The target is the regulatory chain of a bacterial aspartate carbamoyltransferase.

Target sequence: MSQKEIPETGRLNIGGLNEGVVIDHIQAGGAMKIYEYLNLEKLDCSVAIIKNARSNKMGKKDIIKIEGPLDIDLNVLGVLDPNLTINIIKDNNIVAKHKLELPETVTGIIRCKNPRCITSIEQELPHSFKLTDRNRRIYRCIYCESKFKGSLVN

Starting minibinder: MSEEEIELIKERLESLKRLLKEIGVDEDDIDILLNMSVDSMDYFSDDSEVYLILKGKVYKVIIKDNKIKEVIKL

This is the structural model for those sequences.
């Protein structure tokens, strides 16, 4: 079911991914941060990364394609960049666009970097951040209130 | 899709398949890598960098003169 035939008749059957997620309109240079934050290297999945692609919308962009029926929490991407386009693929068709919303709390995906935070001492403590300024997309550690503002390119 | 766009995609798919075979990728993995690439082939350009990741292996696709010229297993 997941196997995709290469066109044999000279007419391209544009299907691409049988089942998966396409992350589009990534700021050029941002793909590797997304790859890291989604922990894609730990998943038994197929990934295509196209860096520095041309974009009518952005001039240049990155694209990530993830193949497989993946249970991935995509909301972390809203913390990094709410302007991403997330397409859900099934049976070689876009069946949904995932709307990125800023979660009120993010746990286990962003690590607090304050060396004075209890999380620097207690390795098993879950790192958690709460949204404190929706317009500026600012989060703060629930323990020490250190600021986090995500970006794809530093 | 124009006939020129279709021919470009076909040429790139054929090149990618040949290059993957040359570096010893087995047929089942080649089919997966081609399928992952097919609907993005029009984004491949001399300025782009393309990485295909399958089963913990990373393949860098090198585009030069608007053609896929090399695949490097990283």
């Amino acid at each position: 079911m997941s196997q995709k035939e290469i066109p044999e008749t000279g007419r391209l059957n544009i299907g691409g991914l049988n089942e998966g997620v396409v992350i589009d309109h990534i700021q050029a240079g941002g793909a590797m941060k997304i790859y890291e934050y989604l922990n894609l290297e730990k998943l038994d999945c197929s990934v295509a990364i196209i860096k520095n692609a041309r974009s009518n919308k952005m001039g240049k962009k990155d694209i990530i394609k993830i193949e497989g029926p993946l249970d991935i929490d995509l909301n972390v991407l809203g913390v990094l960049d709410p302007n991403l386009t997330i397409n859900i693929i099934k049976d070689n068709n876009i069946v949904a666009k995932h709307k990125l919303e800023l979660p009120e709390t993010v746990t286990g995906i962003i690590r607090c970097k304050n060396p004075r935070c209890i999380t620097s001492i207690e390795q098993e403590l879950p790192h958690s951040f709460k949204l404190t300024d929706r317009n500026r997309r600012i989060y703060r550690c629930i323990y020490c209130e250190s600021k986090f503002k995500g970006s794809l390119v530093n | 899709m124009s006939e020129e766009e279709i021919e470009l995609i076909k040429e790139r798919l054929e090149s990618l398949k040949r290059l993957l075979k040359e570096i010893g990728v087995d047929e089942d993995d080649i089919d997966i890598l081609l399928n992952m690439s097919v609907d993005s082939m029009d984004y491949f350009s001399d300025d782009s960098e393309v990485y295909l990741i399958l089963k913990g292996k990373v393949y860098k696709v090198i585009i030069k003169d608007n053609k896929i010229k090399e695949v490097i297993k990283l």

Every structure and binding effect here comes from computation rather than measurement.

## E14->D and S40->D

Is binding lost with E14->D and S40->D? Yes, predicted binding declines sharply.

Position 14, in the binder's first helix, has no lasting contact with the target either way. Loop residue S40 rests against target I50 and hydrogen-bonds to K65. Aspartate trades these for a salt bridge to K65, while binder D39 loses its own bridge to that lysine and binder E49 gains one to target K51. These exchanges don't explain so large a drop. The starting design remains the parent, the best design so far, on which the next mutant is built.

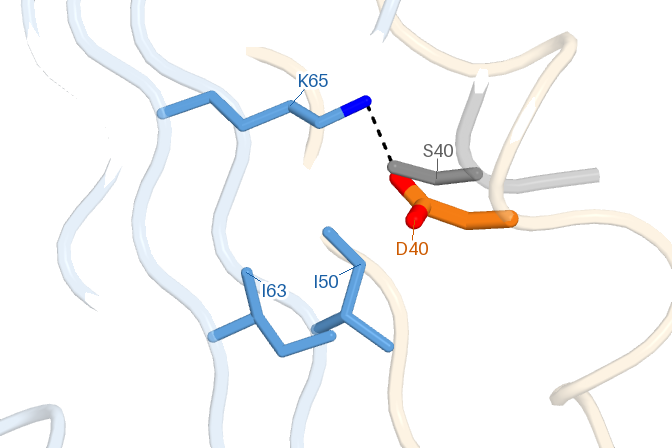
S40->D beside target I50, I63 and K65, with the old side chain gray, the new one orange and target residues blue. Dashes in these pictures mark polar contacts in a single prediction; some don't hold up in repeat predictions, and the text doesn't count them.

## D47->V

Say we put D47->V into the binder's loop: gain, loss or no real change? A large predicted loss.

D47 makes a backbone hydrogen bond with target N52. Valine gives that up and leans against target I50 and A53, while binder D46 picks up a salt bridge to target R54. The new contacts apparently can't replace what aspartate provides, so D47 stays.

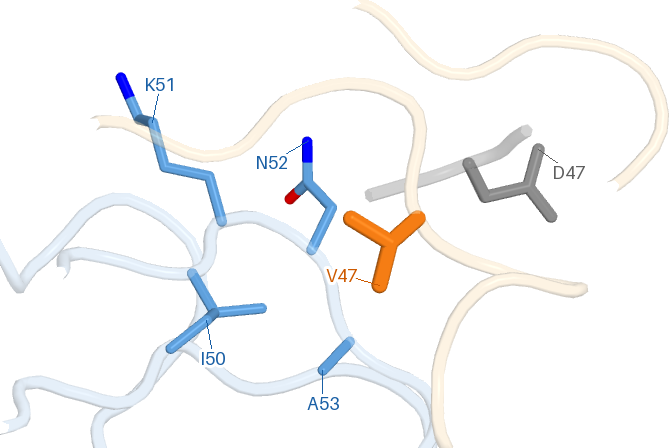
D47->V near target I50, N52 and A53, with the old binder overlaid on the new pose.

## M36->L

Does M36->L give better affinity than the parent has? Yes, predicted affinity improves.

M36, in the second helix, lies against target S46, V47 and A48. Leucine keeps these contacts and adds a backbone hydrogen bond with target K65, although binder D39 loses its salt bridge there. Leucine is also hydrophobic but less flexible, which may seat the helix better. This mutant becomes the parent.

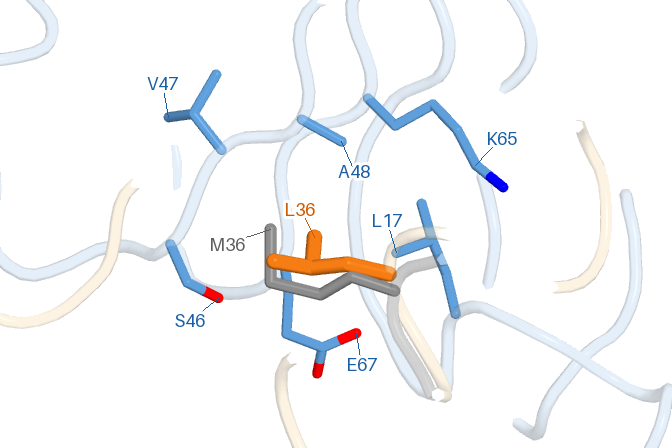
M36->L among target S46, V47, A48 and K65.

## D47->S and E49->V

What happens to affinity with D47->S and E49->V? It is predicted to fall steeply.

Serine only grazes target N52, losing aspartate's backbone hydrogen bond. In the binder's first strand, V49 keeps the backbone pairing with target K51 but loses glutamate's packing against it. Binder F44 also leaves target I50. Removing acidic side chains beside this lysine-bearing strand may be costly, though neither mutation can be blamed alone. Both are dropped.

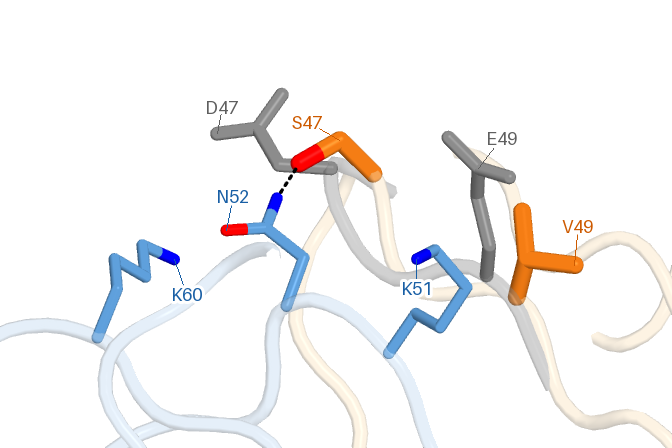
D47->S and E49->V with target K51, N52 and K60.

## S40->D and S48->T

Is binding lost with S40->D and S48->T? No, modelled binding strengthens.

In this parent, S40 contacts only target I50. D40 reaches I50, I63 and K65, pairing its negative charge with the lysine. Further along the loop, T48 retains serine's hydrogen bond to the backbone of target N52 and also packs against that residue, plausibly through its extra methyl group. Binder D39 meets target Q3, while binder L36 and Y43 lose touch with target A48 and I63, respectively.

S40->D fared badly earlier, but with a different partner and parent, so the credit can't be divided. Both mutations join M36->L in the new parent.

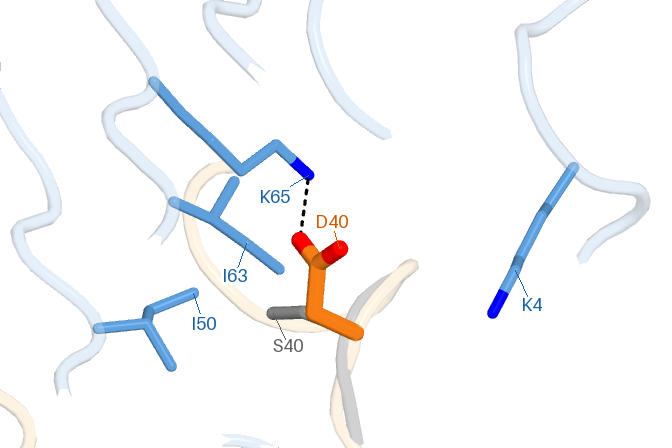
S40->D surrounded by target K4, I50, I63 and K65.

## E14->D and D31->T

Suppose we introduce E14->D and D31->T: does binding gain, lose or stay put? It loses heavily in the prediction.

Position 14 still has no stable partner. In the second helix, D31 has none either, and threonine merely brushes target E67. Yet the binder shifts: its L34 leaves target I14, and its N35 loses hydrogen bonds to the backbone of target G15 and G16. The damage may therefore be indirect. The parent stands.

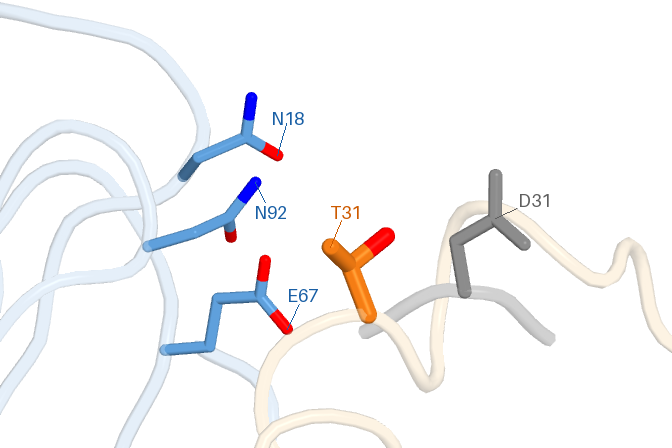
D31->T near target N18, E67 and N92, with the old binder superimposed on the new pose.

## Y43->L

Does Y43->L improve on the parent's affinity? No, computed affinity is about equal.

This loop residue bonds backbone to backbone with target R54, which leucine does just as tyrosine does. That probably explains why the ring is dispensable, despite some reshuffled contacts elsewhere. The parent keeps Y43.

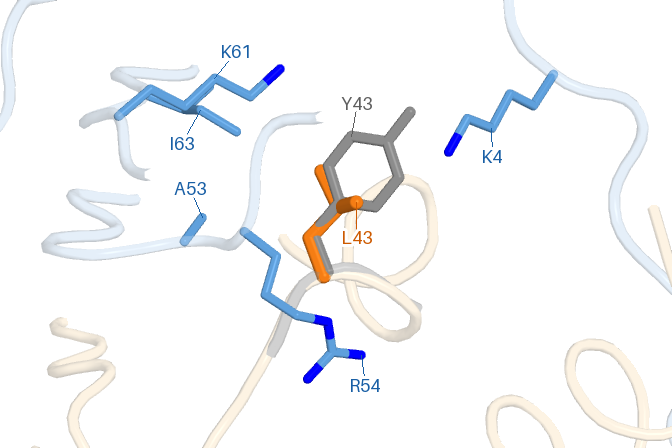
Y43->L beside target A53, R54, K61 and I63.

## N35->L and I53->T

How does affinity respond to N35->L and I53->T? Predicted affinity plunges.

N35, in the second helix, nestles against target I14 and G16 and hydrogen-bonds to the backbone of G15 and G16. Leucine lacks the side-chain amide and loses these contacts, making a backbone bond with target K65 as the binder moves. In the strand, T53 preserves backbone pairing with target V47 but gives up isoleucine's hydrophobic contact with target Y35 and V47. Either loss could matter, and neither mutation is kept.

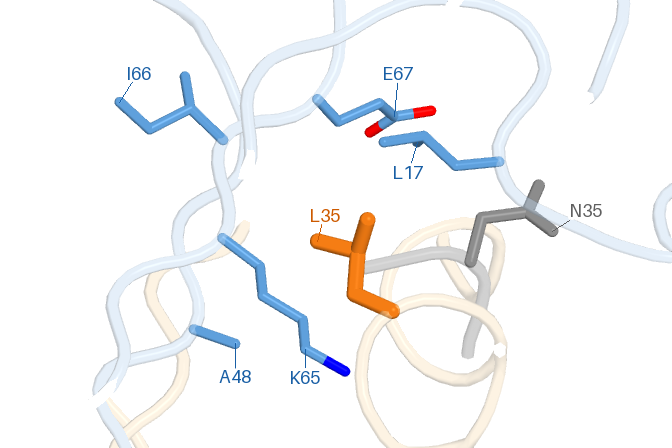
N35->L near target L17, A48 and K65, with the old binder overlaid on the new pose.

## Y51->F

Is binding lost with Y51->F? No, it is predicted to be preserved.

Both aromatic residues lie against target K51 and pair their backbone with target I49. Tyrosine's hydroxyl seems to add little at this strand position. With no clear gain, the parent retains Y51.

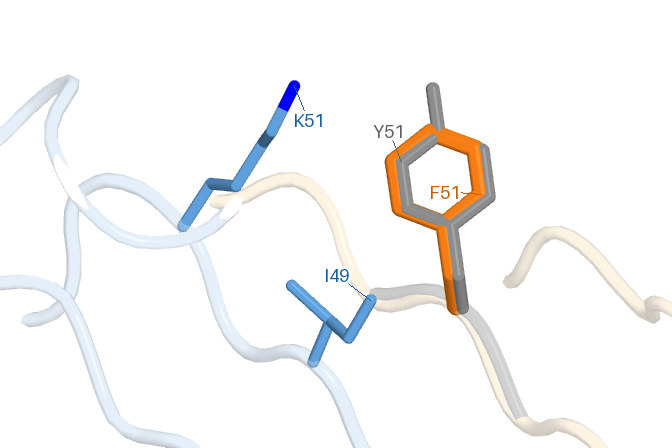
Y51->F alongside target I49 and K51.

## D40->P

Say we engineer D40->P into the loop: gain, loss or no real change? A predicted loss.

Proline abandons aspartate's salt bridge to target K65 and its packing with I50, I63 and K65. The binder repositions, and its L34 and V38 come away from target I14. Both the missing charge and proline's constrained backbone could contribute. D40 stays.

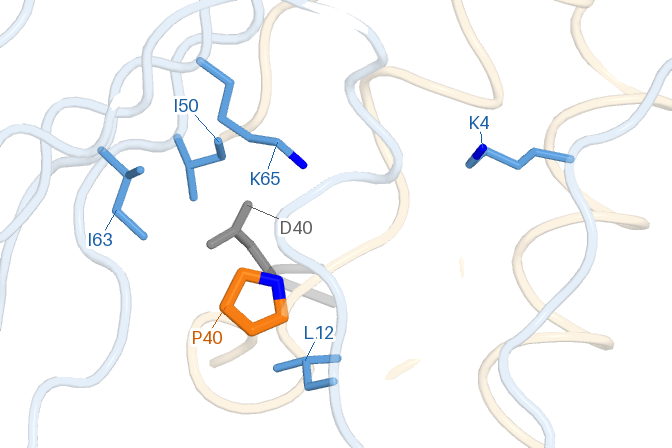
D40->P with target K4, I50, I63 and K65.

## T48->D and E49->L

Do T48->D and E49->L give better affinity than the parent has? No, expected affinity is far poorer.

In the parent, T48 holds target N52 and E49 pairs with target K51, just where the binder's loop becomes a strand. The mutant can't be placed reliably on the target, so there are no new contacts to interpret. It is set aside.

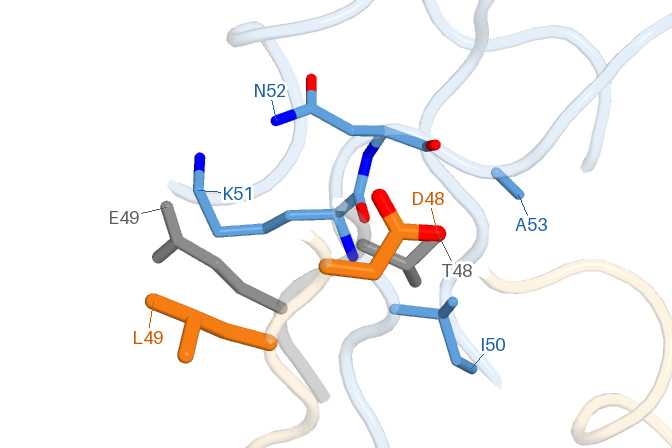
T48->D and E49->L with target I50, K51, N52 and A53.

## E14->D

What happens to affinity when E14->D comes alone? Predicted affinity holds steady.

Neither acidic side chain engages the target consistently from this spot in the first helix. This suggests that the earlier losses involving E14->D owe more to its partners, or to the combinations, although the first arose in a different parent. E14 is retained.

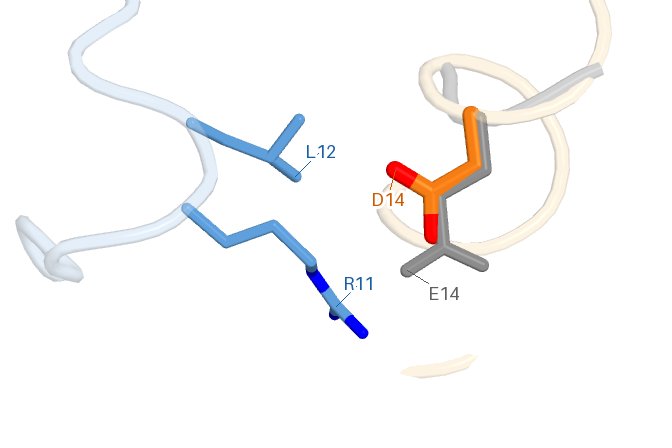
E14->D shown with target R11 and L12.

## L36->P

Does binding suffer with L36->P? Yes, modelled binding declines.

Leucine's contacts with target S46 and V47 disappear, and its backbone bond with target K65 gives way to a glancing touch. Proline has no backbone NH and often distorts helices, which may be why the binder shifts and its L34 and N35 lose contacts along target I14 to G16. The parent keeps leucine.

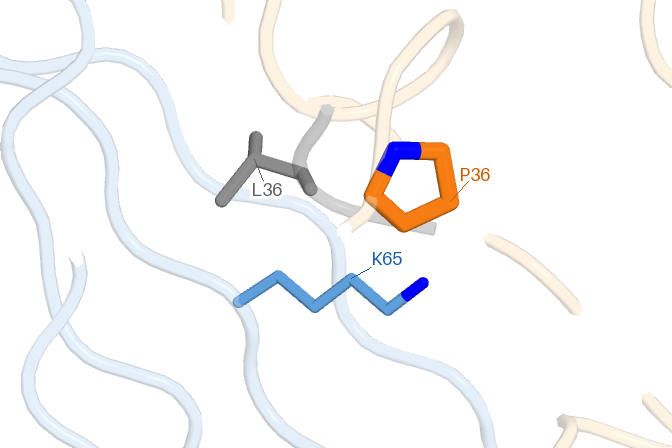
L36->P near target K65, with the old binder laid over the new pose.

## T48->R

Suppose we make T48->R: is binding stronger, weaker or much the same? Much weaker, by prediction.

Threonine fits against target N52 and bonds to its backbone, whereas the arginine mutant yields no trustworthy bound structure. Serine also makes that bond, and the mutant carrying aspartate couldn't be placed either, so this loop position may prefer a small hydroxyl side chain. T48 stays.

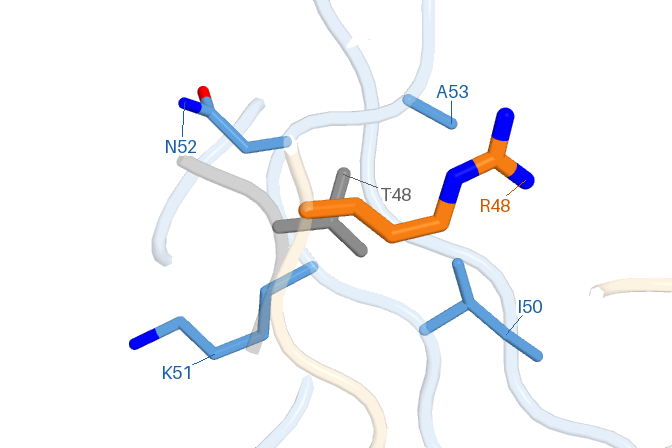
T48->R with target I50, K51, N52 and A53.

## K10->R and Y51->F

Do K10->R and Y51->F raise affinity above the parent's? No, predicted affinity is about the same.

In the first helix, K10 rests against target T9, while arginine only skims target P7. F51 again reproduces tyrosine's contacts with target I49 and K51. Conserving charge and ring appears sufficient here, and the parent is unchanged.

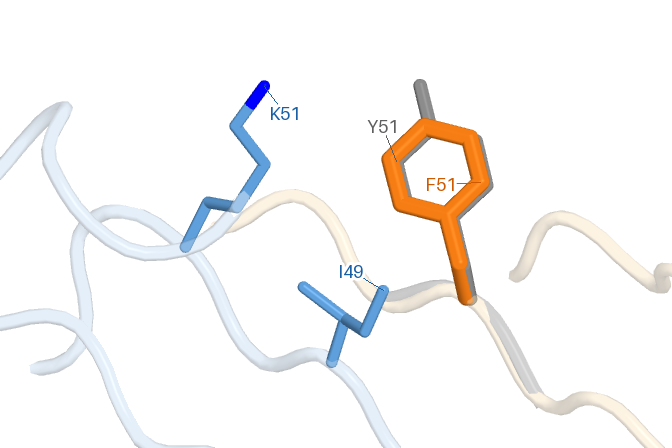
Y51->F next to target I49 and K51.

## K10->R

What does K10->R do to affinity by itself? Computed affinity stays level.

Lysine's packing against target T9 becomes a faint contact with T9 and L12, and binder M1 meets target K4. The exact fit at position 10 seems to matter little. The mutation isn't carried forward.

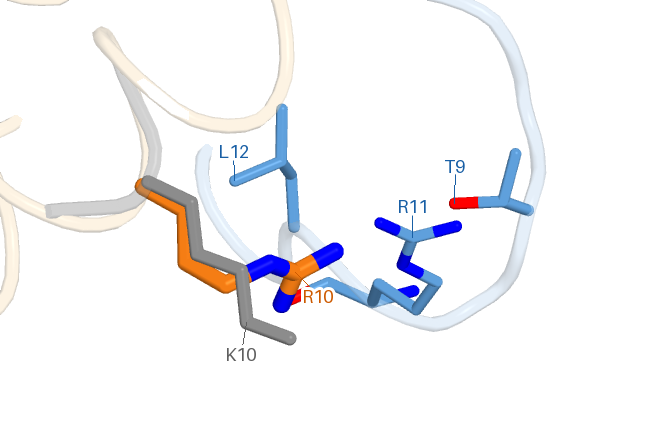
K10->R near target T9, R11 and L12.

## What this target wants

The best design carries M36->L, S40->D and S48->T. Its interface is modelled with confidence, and it is predicted to bind far better than the starting design.

Final sequence: MSEEEIELIKERLESLKRLLKEIGVDEDDIDILLNLSVDDMDYFSDDTEVYLILKGKVYKVIIKDNKIKEVIKL

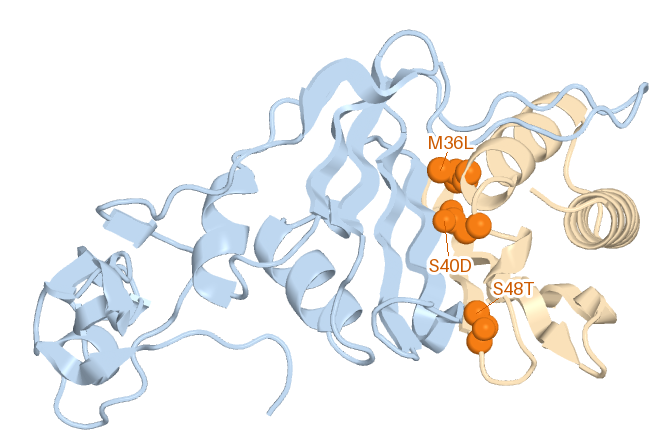
The whole final complex, with the target pale blue, the binder pale orange and side chains that differ from the start as orange spheres.

The predictions favor a binder strand whose residues 49, 51 and 53 pair backbones with target K51, I49 and V47. Position 51 accepts tyrosine or phenylalanine. Acidic E49 and hydrophobic I53 look worth keeping, though each was changed only alongside another mutation.

In the second helix, they favor leucine at 36 against target S46 and V47, and probably a polar amide at 35 for the backbone of target G15 and G16. In the loop, they favor aspartate at 40 facing target K65, aspartate at 47 by target N52 and K60, and a small hydroxyl residue such as threonine at 48 for target N52.

Binder positions 10, 14 and 43 tolerate the single swaps tried, without predicted benefit. The predictions argue against proline at 36 or 40, valine at 47, arginine and possibly any charge at 48, and changes that pull the second helix away from target I14 to G16.